# Design review: a nanobody against a MarR-family regulator

## The starting design and how it sat

The target was a MarR-family transcriptional regulator from Gammaproteobacteria, and the binder was a 113-residue nanobody. All structures and binding outcomes here were computed, and none was measured.

Target sequence: MTDISAIETIRLLAHAVKKRLALQLEVEALGLVPMQVRLMKIIHRRSPCTALDIASFMQRDKAQITRLISGLLEQGLIEKHPNPKDKRSHFLLLTPEGDRIQESLSKLIGQAEQSMLEGIAKKDMQSFFTVTQKMLKNLEKDQ

Starting design: QVQLVESGGGLVQPGRSLRLSCAASGYDISGYIMAWYRQAPGKQRELVASIAGTGKARYADSVKGRFTISRDNGKNTVYLQMNSLKPEDTAVYYCNVVLGPYWGQGTQVTVSS

Numbering is sequential along each chain and follows no antibody scheme.

The nanobody sat on a mostly helical surface. Its framework residues Y37, R45 and L47 lay against the target's L25, E28 and A29. CDR2 ran from the target's A29 and G31 across to E74 and Q75, with the binder's K56 forming a salt bridge to E74. CDR1 met the target's E97 and R100, and CDR3 lay between the target's 26–30 and 100–105 stretches.

Each variant carried one mutation and was compared with the working design, meaning the best design up to that point.

## CDR3 and CDR2 around the target's A29

V98E placed an acid in CDR3, where the valine had packed against the target's E26, A29 and L30 and made a backbone hydrogen bond to R100. As far as predicted binding went, the mutation was highly detrimental. The variant could not be placed on the target with confidence, so its contacts were unknown. A carboxylate would probably be poorly accommodated against nonpolar side chains and beside the like-charged E26.

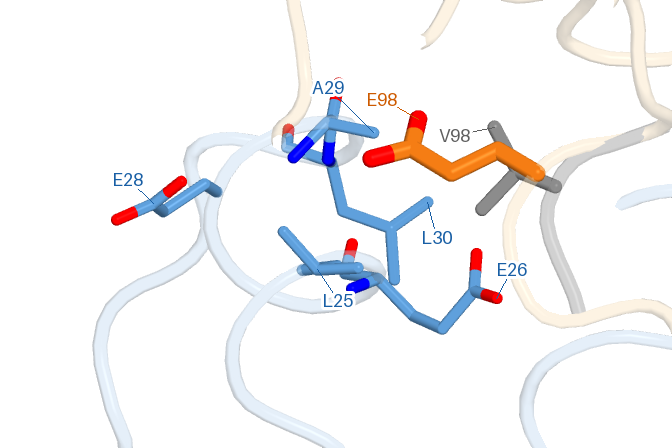
V98E laid onto the earlier design's pose near the target's E26, A29 and L30, with the old side chain gray, the new one orange and target residues blue. In every panel, a dashed line is a polar contact in that particular model; only those that persist from model to model count as bonds in the text.

R58D reversed the charge of a CDR2 residue that had rested on the target's G31. With it engineered in, the nanobody was predicted to be a much looser partner, and no reliable pose emerged. The lost contact alone hardly explained so large an effect, though an added acid may have been unwelcome near the target's E28.

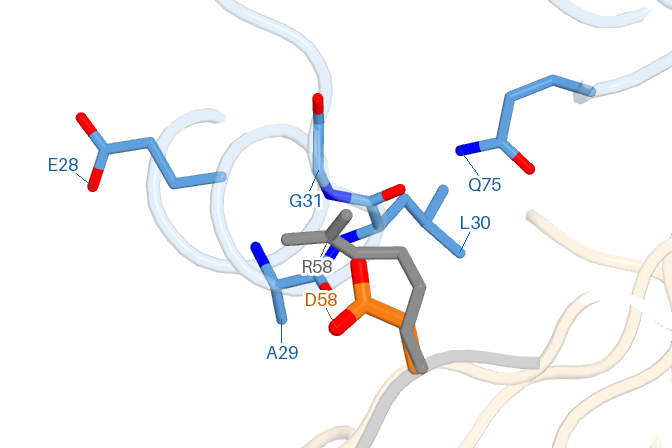
R58D with the target's E28, A29, L30, G31 and Q75.

G100I added a branched side chain to a CDR3 glycine that had only grazed the target's R100. The predicted effect was weaker binding. The isoleucine also just grazed R100, so the contacts offered no explanation. The loop may have relied on the backbone freedom of glycine.

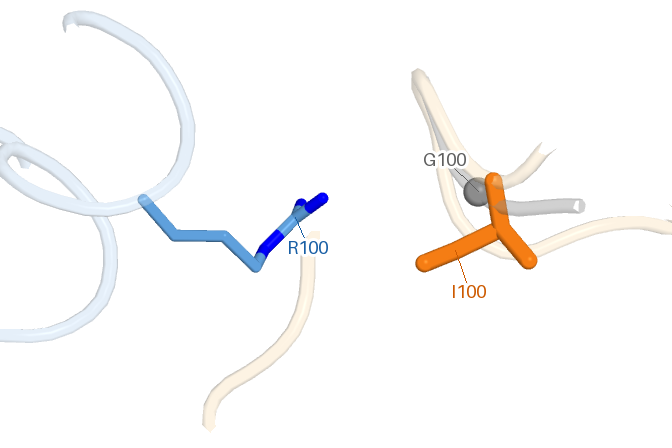
G100I beside the target's R100.

S50D altered a CDR2 serine that had packed on the target's A29 and hydrogen-bonded to its backbone. The variant lost a great deal of predicted affinity and had no dependable pose. If the serine hydroxyl was donating to a backbone carbonyl, a charged aspartate could not have done the same, and it would also have needed more room.

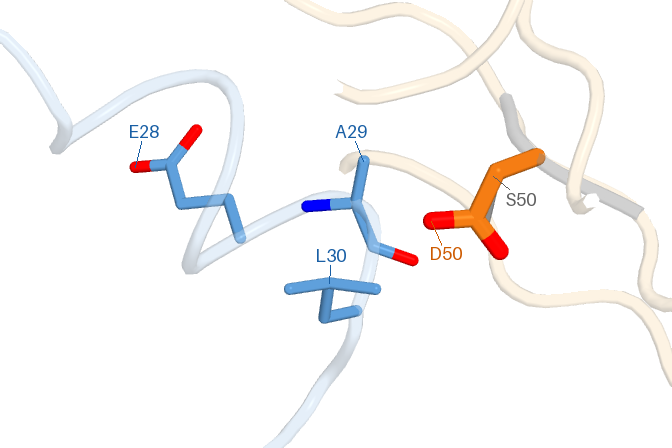
S50D laid onto the earlier design's pose, with the target's E28, A29 and L30.

V98Y tried an aromatic ring in place of the valine that sat against the target's E26, A29 and L30. The modelled interface was plausibly far less stable, and the binding geometry was again unresolved. Since both an acid and a large neutral ring had fared badly, the site appeared to suit a compact, nonpolar side chain.

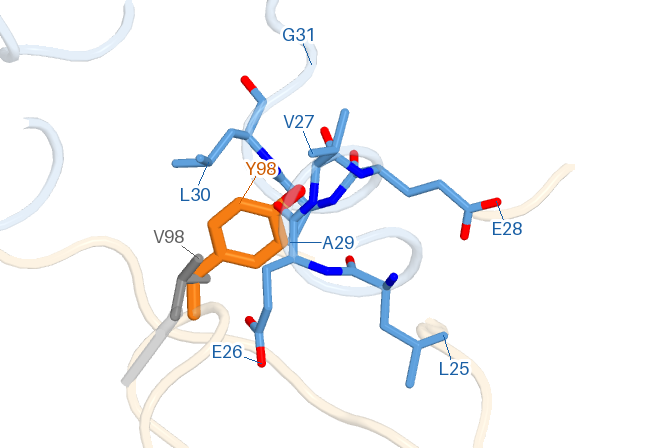
V98Y laid onto the earlier design's pose, with the target's L25 through G31.

## CDR1 and CDR2 on the target's E97 and A29

Y32F removed the hydroxyl from a CDR1 tyrosine that had lain against the target's E97 and R100. In silico, the variant's affinity was on par with that of the working design. The phenylalanine kept the same contacts, suggesting that the hydroxyl contributed little. The tyrosine was retained.

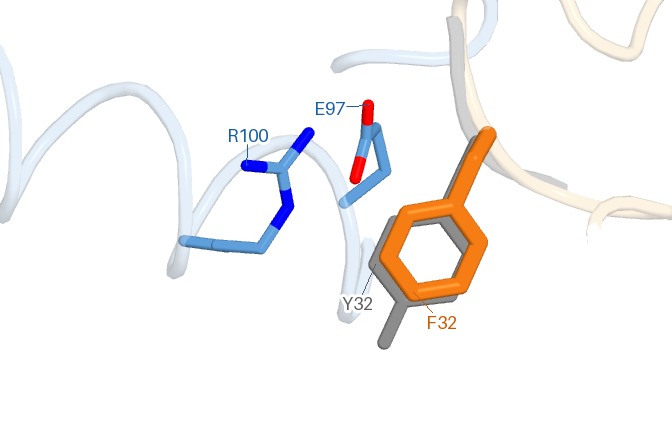
Y32F with the target's E97 and R100.

S50Y replaced the serine that hydrogen-bonded to the backbone of the target's A29 with a much larger hydroxyl-bearing residue. For predicted binding, this was strongly detrimental, and no trustworthy pose was found. Taken with S50D, the result pointed to a tight space in which a hydroxyl helped only on a short side chain. The starting design remained the working design.

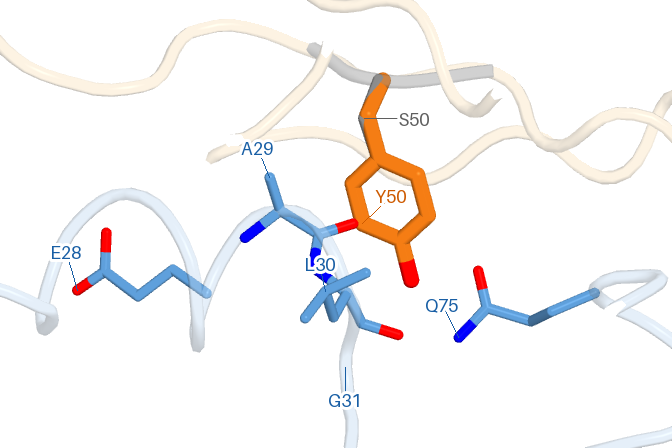
S50Y laid onto the earlier design's pose, with the target's E28, A29, L30, G31 and Q75.

## CDR1 between the target's L30, Q75 and E97

I33F changed a CDR1 residue whose only steady contact had been a backbone hydrogen bond to the target's E97. The mutation was predicted to give the target a tighter partner. The phenylalanine preserved that bond and also packed against the target's L30, Q75 and L77. Its ring probably filled a largely nonpolar recess that isoleucine could not reach. I33F was carried into the working design.

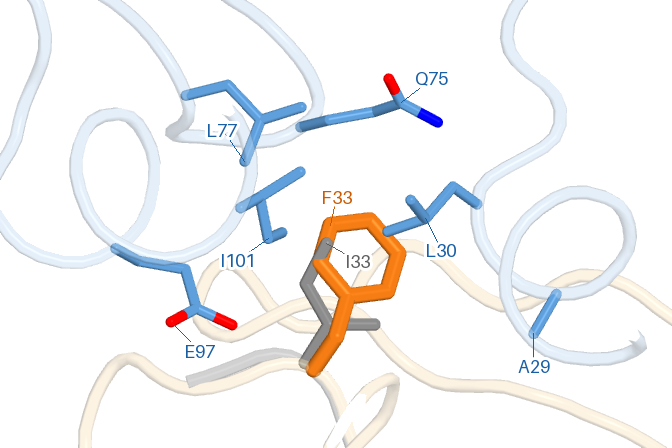
I33F among the target's A29, L30, Q75, L77, E97 and I101.

F33W enlarged the ring that now touched the target's L30, Q75 and L77. The expected effect was that binding became weaker. The tryptophan kept L30, Q75 and the bond to E97, and it gained packing on A29 and a hydrogen bond to the backbone of Q75, but it lost L77. The larger ring apparently sat differently in the recess, and its new contacts did not compensate.

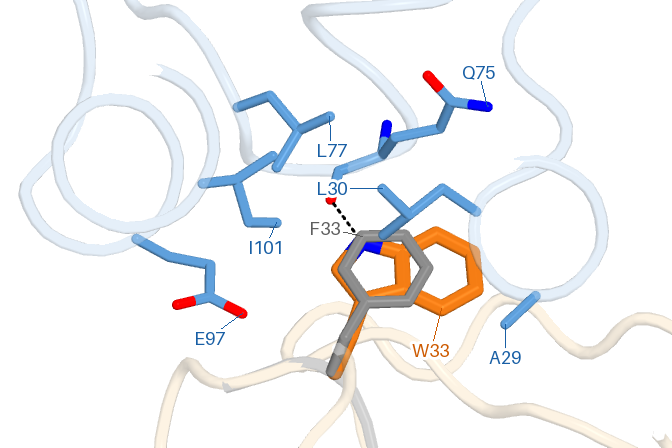
F33W among the target's A29, L30, Q75, L77, E97 and I101.

F33R exchanged the same phenylalanine, with its packing on the target's L30, Q75 and L77, for a long, charged side chain. This variant lost much of its computed affinity. The arginine hydrogen-bonded to Q75 and the backbone of A29 and kept L30 and the bond to E97, but it too missed L77. Nonpolar fit seemed to matter more here than extra hydrogen bonds, and partly burying a charge may have added to the cost. F33 stayed.

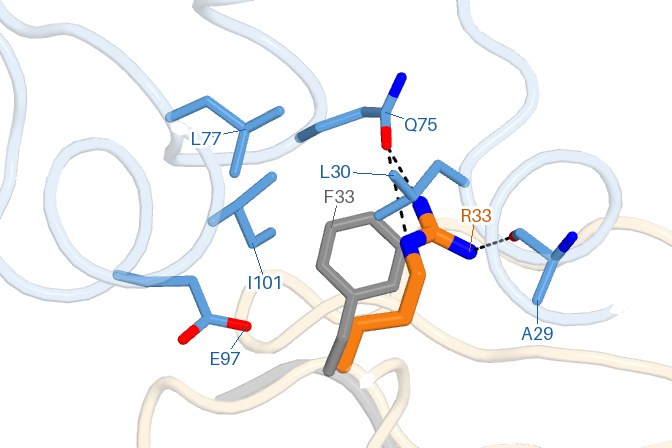
F33R among the target's A29, L30, Q75, L77, E97 and I101.

Y32K introduced a positive charge where the tyrosine had packed on the target's E97 and R100. The predicted interface was plausibly more stable afterward. The lysine packed against E97 and no longer touched R100. No salt bridge was seen, but general attraction to the glutamate could explain why lysine helped when the neutral phenylalanine had not. Y32K joined I33F in the working design.

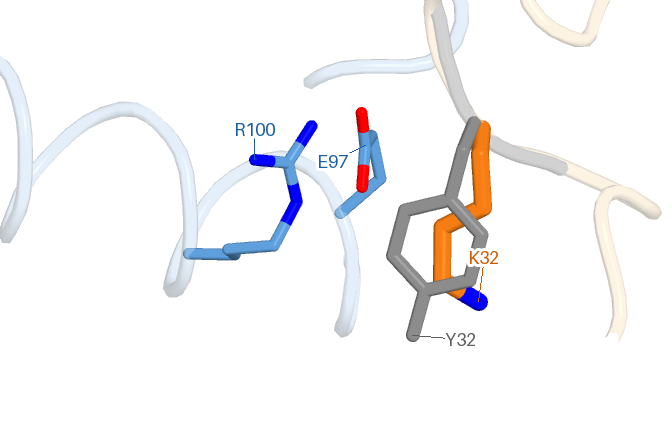
Y32K with the target's E97 and R100.

## The CDR1 edge and CDR3 along the target's 100–108 helix

G31D put an acid on the binder's G31, which had only brushed the target's E97. Computed affinity was level with that of the working design. The aspartate was just as marginal a contact, probably too peripheral for its charge to matter. It was not adopted.

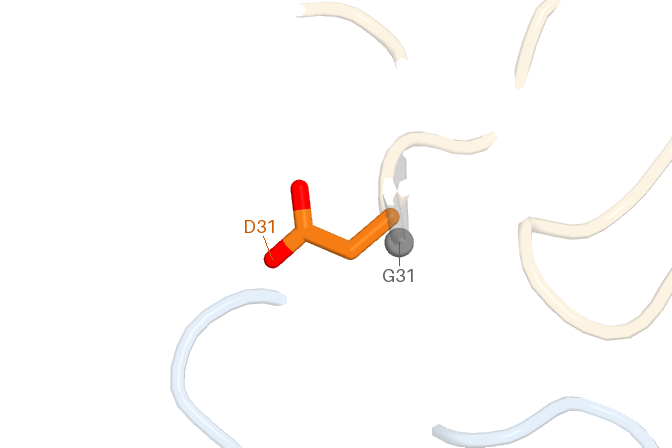
G31D, with no target residue close enough to be drawn.

L99H changed a CDR3 leucine that, in the working design, packed on the target's E26, I101, S104 and L105 and made a backbone hydrogen bond to E26. In terms of predicted binding, the mutation was detrimental. The histidine hydrogen-bonded to S104 and the backbone of E26 and still packed on E26, S104 and L105, but it lost I101. As at position 33, polar bonds seemed a poor trade for hydrophobic packing, and the leucine was kept.

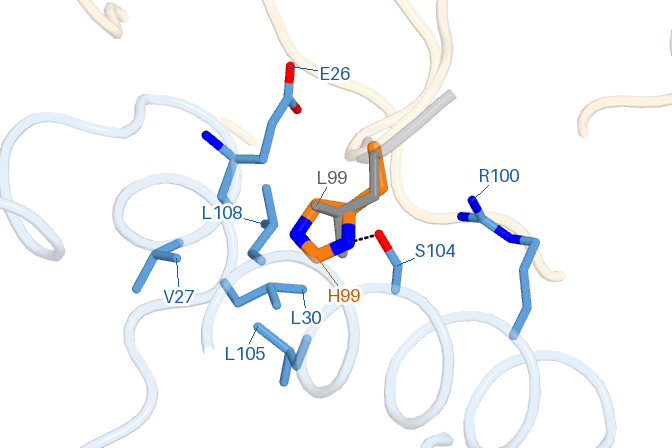
L99H with nearby target residues, including E26, S104, L105 and L108.

Y27Q replaced a CDR1 tyrosine that had made only glancing contact with the target's R100. The nanobody was predicted to be an essentially unchanged partner. The glutamine had no lasting contact with the target, which suggested that the position added little to the interface. The working design kept Y27.

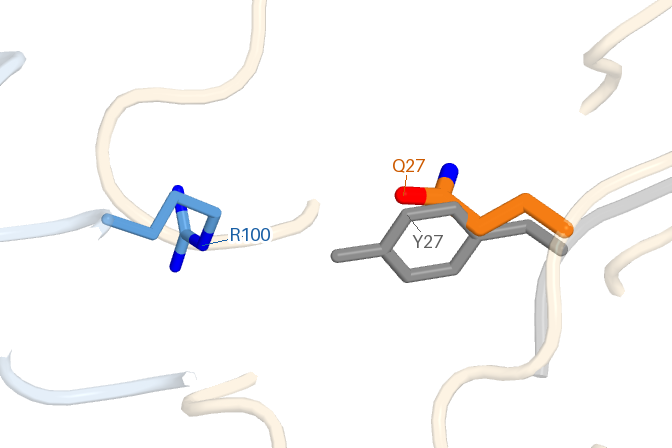
Y27Q near the target's R100.

L99F substituted a nonpolar ring for the leucine that lay against the target's E26, I101, S104 and L105. The computed effect was stronger binding. The phenylalanine kept all that packing and extended it to L108, although the backbone hydrogen bond to E26 was no longer seen. Unlike histidine, it covered more of the helix's hydrophobic face, which probably accounted for the gain. L99F was carried forward.

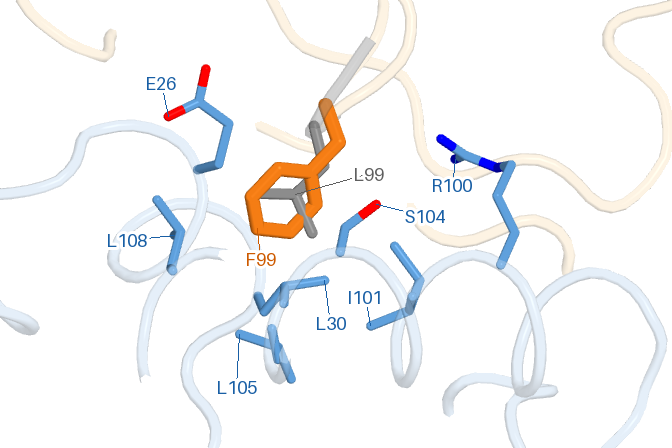
L99F with nearby target residues, including E26, I101, S104, L105 and L108.

## The resulting design

The best design was Y32K+I33F+L99F. It was predicted to bind far better than the starting design, with a confidently modelled interface.

Final design: QVQLVESGGGLVQPGRSLRLSCAASGYDISGKFMAWYRQAPGKQRELVASIAGTGKARYADSVKGRFTISRDNGKNTVYLQMNSLKPEDTAVYYCNVVFGPYWGQGTQVTVSS

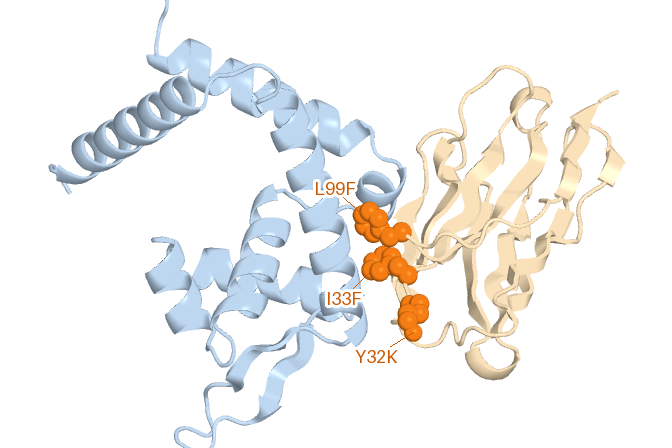
The whole final complex, with the target pale blue, the binder pale orange and the side chains that differ from the start shown as orange spheres.

## What this target wants from a binder

The predictions favored well-fitted nonpolar side chains at the core of the interface. Phenylalanine did best at binder position 33, against the target's L30, Q75 and L77, and at position 99, against I101, L105 and L108. Against the target's 26–30 stretch, they favored small binder residues: valine at 98, and serine at 50 with its hydrogen bond to the backbone of A29.

Lysine was preferred at binder position 32, next to the target's E97, and the binder's R58 and G100 were best left alone. Binder positions 27 and 31 tolerated the mutations tried. The framework contacts through Y37, R45 and L47 and the CDR2 contacts through A52 and T54 persisted but were never tested.

The predictions argued against acids at binder positions 50, 58 and 98, against bulk at 50, 98 and 100, and against giving up hydrophobic packing at 33 or 99 in exchange for hydrogen bonds.